The surface this binder covered lay on a protein-tyrosine-phosphatase from Streptomycetaceae. Part of it was helical, with leucines, an alanine and a tyrosine among acidic side chains. The rest was made of loops, carrying an arginine, a lysine and a tryptophan among other residues.

The target sequence, possibly one domain of the full protein: MSSRRRRVLVICKGNHCRSPIAALVIAEQSGSTLDVRSAGLRNWHVGKPAHPLMIEAAAALGYDLTHHRGQILDEGLLAWADDLIAVDEETAQAVQYLAGPNRPVHTLAPGIADPWGGGPDDFTNTILEIQRTVALLHEA

The starting design, a 65-residue minibinder: NRPLLRSVLREARRIRRAGSPAAARQFRELEARAIAEAGDDKKAQLKVKMIVYNLRVGEDEEDLV

In silico complex, binder last:
Amino acid sequence: MSSRRRRVLVICKGNHCRSPIAALVIAEQSGSTLDVRSAGLRNWHVGKPAHPLMIEAAAALGYDLTHHRGQILDEGLLAWADDLIAVDEETAQAVQYLAGPNRPVHTLAPGIADPWGGGPDDFTNTILEIQRTVALLHEA
Amino acid sequence: NRPLLRSVLREARRIRRAGSPAAARQFRELEARAIAEAGDDKKAQLKVKMIVYNLRVGEDEEDLV
């Protein structure tokens, strides 16, 4: 490819459950043509691994989340990204506010439910929902 | 700009606790003043916006600054 890969930033609230796995799914389905990162809106999990149940569910589906470390959305990440993707509408509104009115922000429609507090099946279902939603973005 | 961000957090918390009908205006004025005080510091500007947004519509957390 003669130009750099397009840079995609996926945002959820904590960068602990949804956006870490969403970034891997997007990168995989693009055939590694996208440079994908993820971030959160809160610093709750900065420097910490993804949720243990998400790591387990992801591994069962062939994704390696073990190297993920949480990060918070900052000016550097906003400047780095070509595309901003939010996991749900609430996150999209926050990202739009922070990034300003002229930055397009896409939502994984109809919105990815937060599996936090759920059991292993909730985490698996979240990944499956992300896979379906991301596949529709690539088809469009 | 740590002192600025701590000041913004303190004032945003005060506005939230008071819960007056003027809160929306007070948050806007706080943000505008803090953005102006941050000057050309884009990193501080973003952090101010994050603090105000979270106190206005989100959860108050000790770790916002």

The binder met this surface mainly through its third helix and the loop after it. Every swap was made in the binder, each time on the best design so far. All structures and binding effects described here were predicted by computation, not measured.

## Mutant 1: K43N

We begin in the third helix with K43N, replacing a lysine that had no lasting contact with the target. The mutant ranked far better and became the best design so far. The asparagine hydrogen-bonded to the backbone of target E75, while binder L46 lost its contact with that residue. A short polar side chain probably suited the gap, fastening this end of the helix.

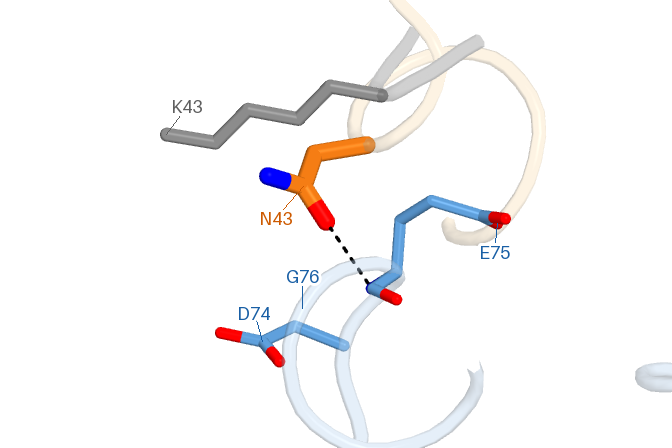
K43N beside target D74, E75 and G76, with the old side chain in gray, the new one in orange and target residues in blue. Only one of the repeated predictions is pictured each time, with dashes for its possible hydrogen bonds; only those that persist from model to model count as bonds in the text.

## Mutant 2: K49E

Further along the helix, K49E reversed the charge of a lysine that lay against target Y97 and L98 and hydrogen-bonded to their backbone. This design was expected to be a far weaker binder, and it was dropped. It could not be placed reliably on the target, so its contacts were unknown. One plausible reason was repulsion between the carboxylate and the backbone carbonyl oxygens that had accepted the lysine's bonds.

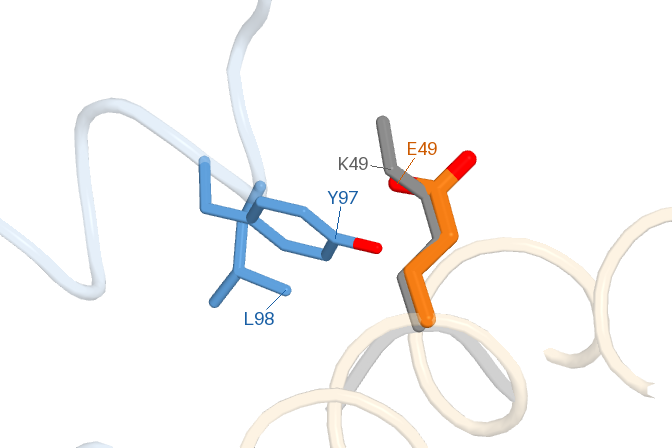
K49E near target Y97 and L98, with the mutant laid onto the earlier design's pose.

## Mutant 3: K49L and D63S

K49L changed the same lysine, while D63S replaced a loop aspartate resting against target W44. Together they ranked worse, and neither was kept. The leucine still lay against target Y97 and L98, without the hydrogen bonds, and the serine only grazed target R42. Either loss could have mattered, since neither swap was tried alone.

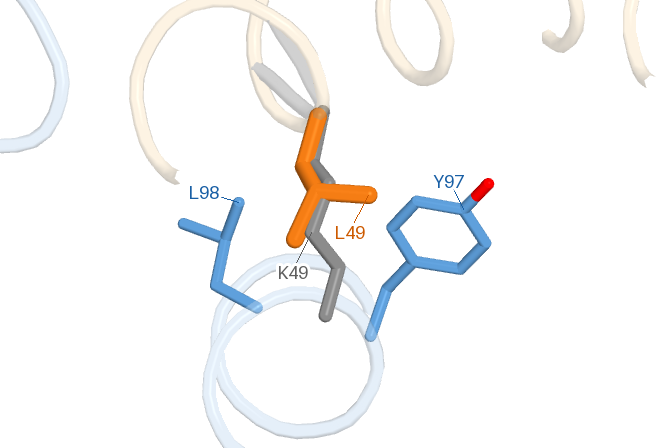
K49L with target Y97 and L98.

## Mutant 4: L64R

Near the binder's end, L64R replaced a leucine that just brushed target R42. The ranking fell, so the leucine stayed. The arginine reached target W44 and W116 and formed a salt bridge with target D114, while binder M50 and N54 gained packing contacts. But it also came close to the positive charge of target K13, and that repulsion may have outweighed the gains.

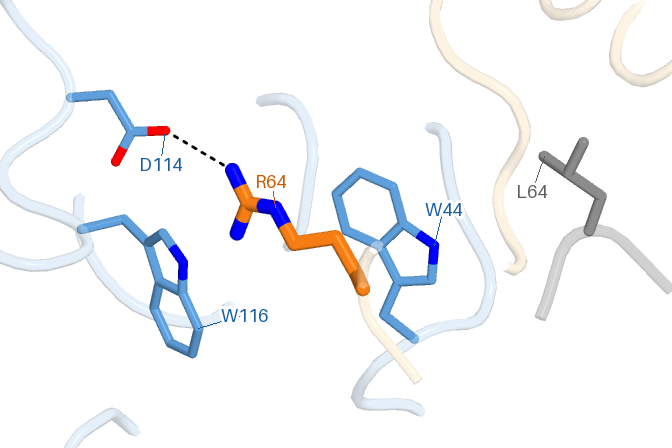
L64R among target W44, D114 and W116, with the old binder laid onto the new pose.

## Mutant 5: R56H

Back in the third helix, R56H changed an arginine in glancing contact with target Y97. The prediction was a weaker binder, and the swap was set aside. Histidine found no steady partner, perhaps for lack of reach. Among several shifts elsewhere, the salt bridge to target R42 passed from binder E61 to D60, so the cause need not have been local.

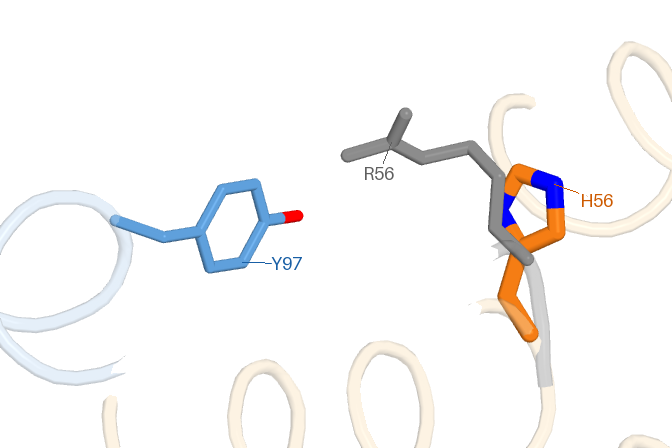
R56H beside target Y97.

## Mutant 6: R56I and E61Q

R56I revisited that arginine, and E61Q neutralized a loop glutamate that formed salt bridges with target K13 and R42. The ranking hardly moved, and neither swap was carried forward. Isoleucine only skimmed target Y97, and glutamine still leaned on target R42. Binder E59 took over both salt bridges, which may have compensated, although it approached the like-charged target E90 and binder N54 lost its hydrogen bond to target R42.

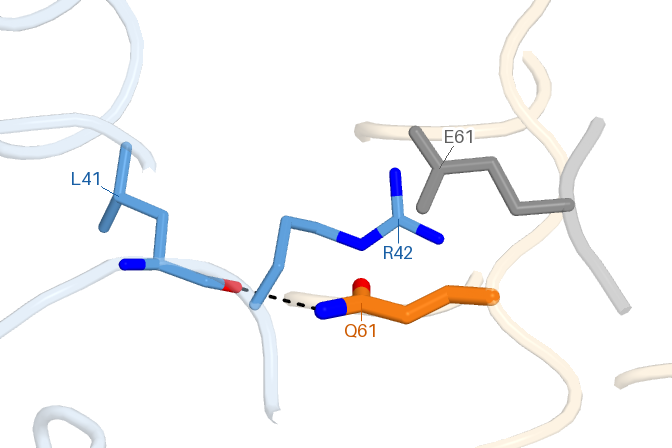
E61Q near target L41 and R42, with the old binder laid onto the new pose.

## Mutant 7: E31D and K42R

E31D shortened a second-helix glutamate that both packed against and hydrogen-bonded to target Y97. With it came K42R, at a third-helix lysine lying against target E75. This pair ranked lower and was discarded. The arginine added a salt bridge to target E75, while the aspartate kept the hydrogen bond but lost the packing. That thinner contact with the tyrosine was a possible cause, though this mutant could not separate the swaps.

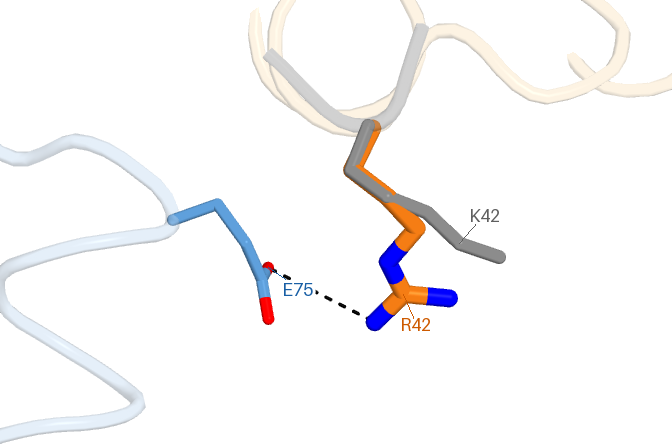
K42R next to target E75.

## Mutant 8: K47R and R56M

Two third-helix swaps followed: K47R, where the lysine had no regular target partner, and R56M, where the arginine grazed target Y97. The result was expected to be a stronger binder, and both joined the best design so far. Binder R47 lightly touched target I72, and M56 settled against target Y97. A flexible, nonpolar methionine could well have suited the aromatic ring, but the credit belonged to the pair.

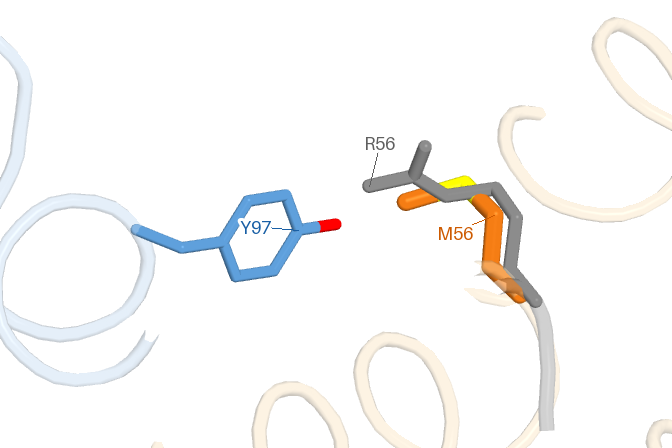
R56M beside target Y97.

## Mutant 9: K42R

K42R then appeared alone, again replacing the lysine against target E75. It ranked about level with the best design so far, which kept its lysine. The arginine made the same packing contact, this time without a salt bridge. Either long, positive side chain seemed to serve, which pointed toward E31D as the likelier liability in mutant 7.

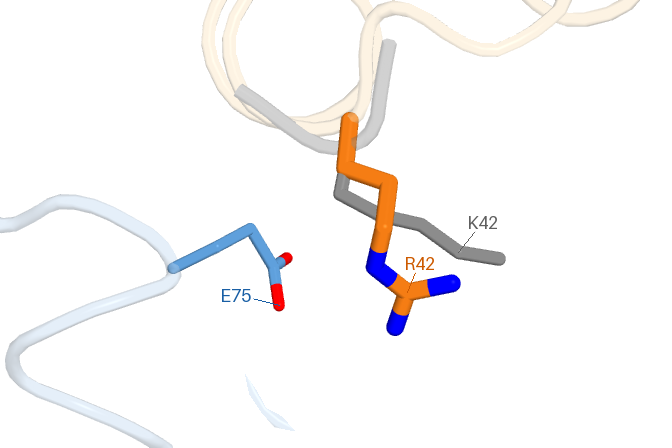
The single swap K42R with target E75.

## Mutant 10: I35V and E37L

In the second helix, I35V and E37L altered two residues with no persistent target contact. Predicted binding was essentially unchanged, and neither was retained. The new side chains did not engage the target either. Binder K49, however, lost its backbone hydrogen bonds and its packing against target L98, suggesting that those contacts were dispensable.

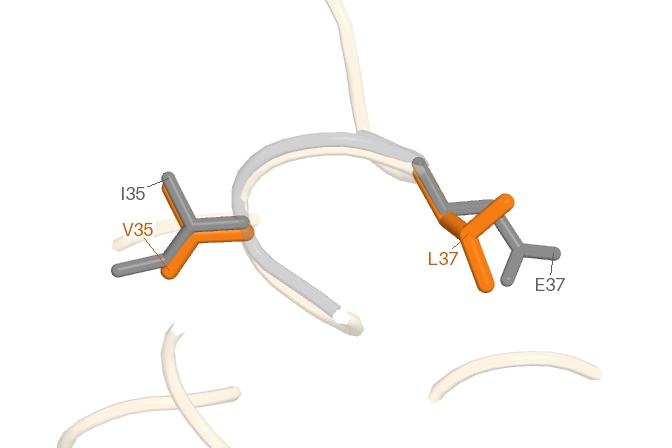
I35V and E37L, with no target residue close enough to be drawn.

## Mutant 11: L46T

L46T put a small polar residue in place of a third-helix leucine nestled among target D74, L78 and L98. It ranked far worse and went no further. Threonine hydrogen-bonded to target E75 but made none of the leucine's contacts, and binder K49 again lost its backbone bonds. Most likely, one polar bond could not repay the loss of nonpolar packing against two target leucines.

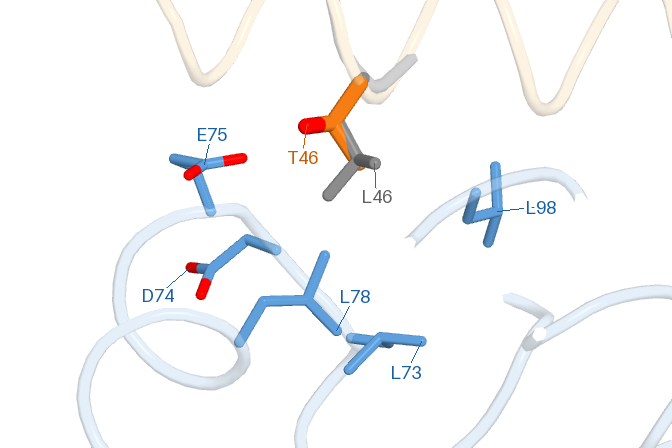
L46T among target L73, D74, E75, L78 and L98.

## Mutant 12: K49M

With K49M we return to the lysine bonded to the backbone of target Y97 and L98. This mutant ranked about the same, so the lysine remained. Methionine lay against both target residues without hydrogen bonds. Apparently a positive charge was not required here, and the trouble with K49E had been the arrival of a negative one.

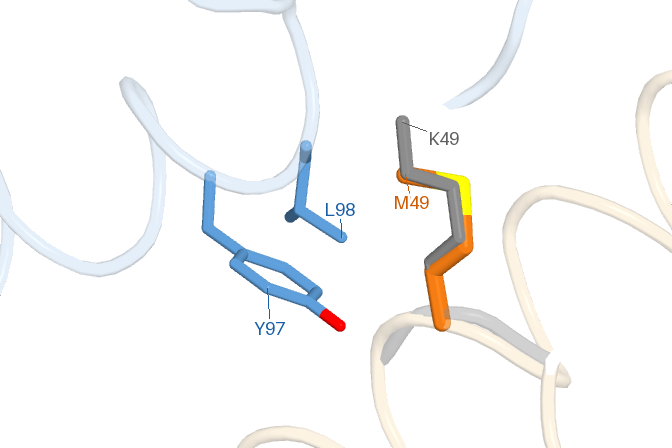
K49M with target Y97 and L98.

## Mutant 13: E61G

E61G removed the loop side chain that formed salt bridges with target K13 and R42. A far stronger binder was predicted, and this became the best design so far. Glycine only brushed target R42, while binder E59 picked up both bridges despite nearing target E90. The same handover had occurred in mutant 6 without a gain, so it could not alone explain the result. Glycine's backbone freedom may have let the loop settle with less strain.

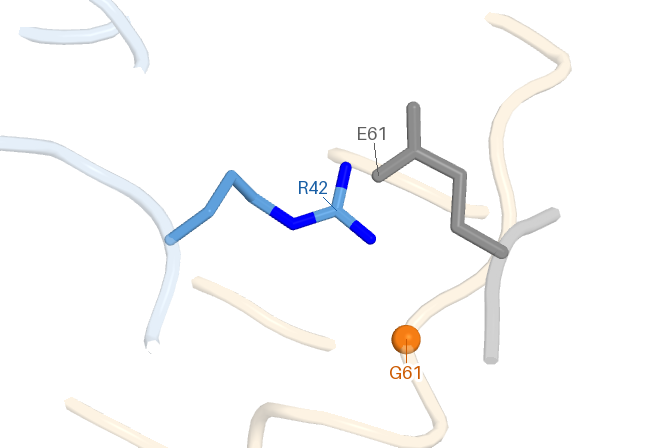
E61G near target R42, with the old binder laid onto the new pose.

## Mutant 14: D60Q

Next door, D60Q replaced an aspartate whose backbone hydrogen-bonded to target R42. There was no real change in rank, and the aspartate was kept. Glutamine made the same bond, though binder E59 lost its salt bridge to target R42. A contact made through the main chain presumably depended little on the side chain.

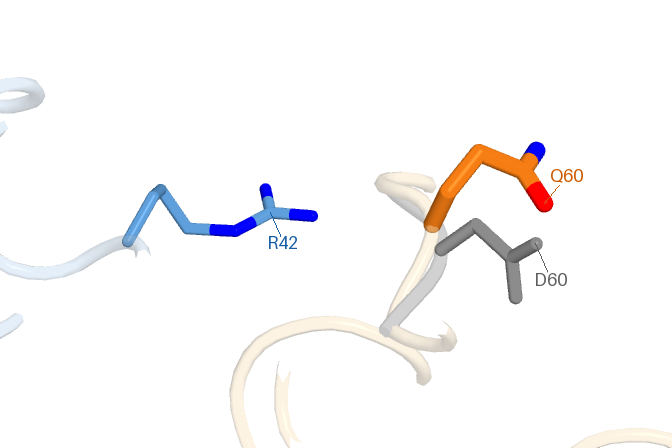
D60Q beside target R42.

## Mutant 15: L46P

L46P returned to the leucine seated against target D74, L78 and L98. This one ranked far lower and was not adopted. Proline touched target E75 instead, binder K42 and N43 lost their contacts with that glutamate, and binder K49 lost one backbone bond. As with threonine, the missing leucine packing was the likely cost, perhaps compounded by proline's tendency to distort a helix.

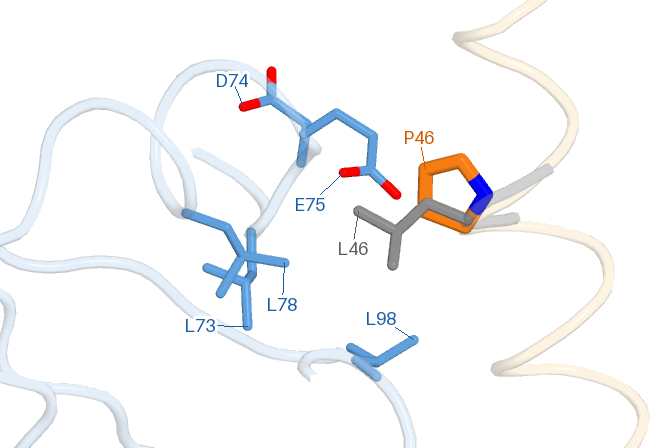
L46P among target L73, D74, E75, L78 and L98.

## Mutant 16: K42R and K49S

Here K42R, at the lysine against target E75, accompanied K49S, at the lysine against target Y97 and L98. The mutant was expected to bind about as well as the best design so far, which stayed as it was. Arginine formed a salt bridge with target E75, serine scarcely reached target Y97 and L98, and binder N54 gained packing against target R42. Position 49 seemed to tolerate a small neutral residue, although the gains elsewhere might have masked a cost.

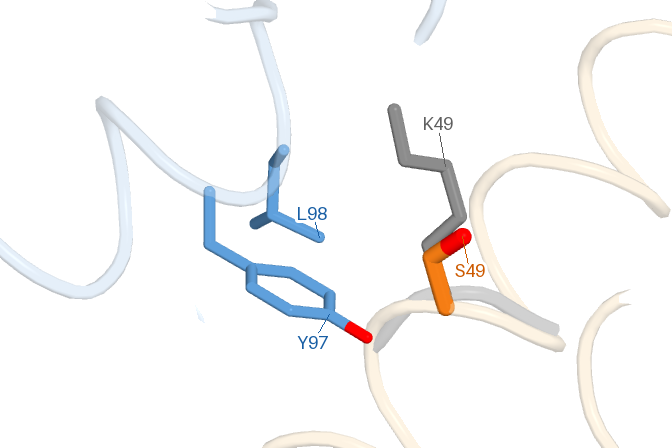
K49S with target Y97 and L98.

## What this target wanted from a binder

The best design overall was mutant 13, which carried K43N, K47R, R56M and E61G and ranked far better than the start.

Its sequence: NRPLLRSVLREARRIRRAGSPAAARQFRELEARAIAEAGDDKNAQLRVKMIVYNLMVGEDGEDLV

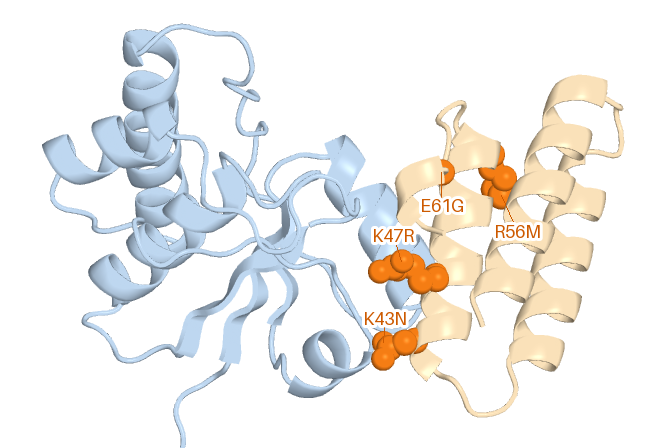
The whole final complex, with the target in pale blue, the binder in pale orange and side chains that differ from the start as orange spheres.

In the confidently modelled final interface, the binder's third helix supplied a nonpolar core. The predictions favored leucine at binder position 46, against target L78 and L98. Binder M50 covered target I72, L73 and L98, and binder Y53 met target A94 and Y97, though neither was varied. Methionine at binder position 56 was favored together with arginine at 47.

Around that core, the predictions favored asparagine at binder position 43, bonding to the backbone of target E75, and probably glutamate at 31, reaching target Y97. Binder position 42 accepted lysine or arginine, and 49 accepted lysine or methionine. In the binder's loop, glycine was favored at 61, with E59 pairing with target K13 and R42. Binder N54, D60 and D63 also held that arginine.

The predictions argued most strongly against threonine or proline at binder position 46 and a negative charge at 49, and also against histidine at 56 and arginine at 64, near target K13. Extra contacts were no guarantee of a higher rank: they appeared to help only when the nonpolar core stayed intact and the nearby charges were accommodated.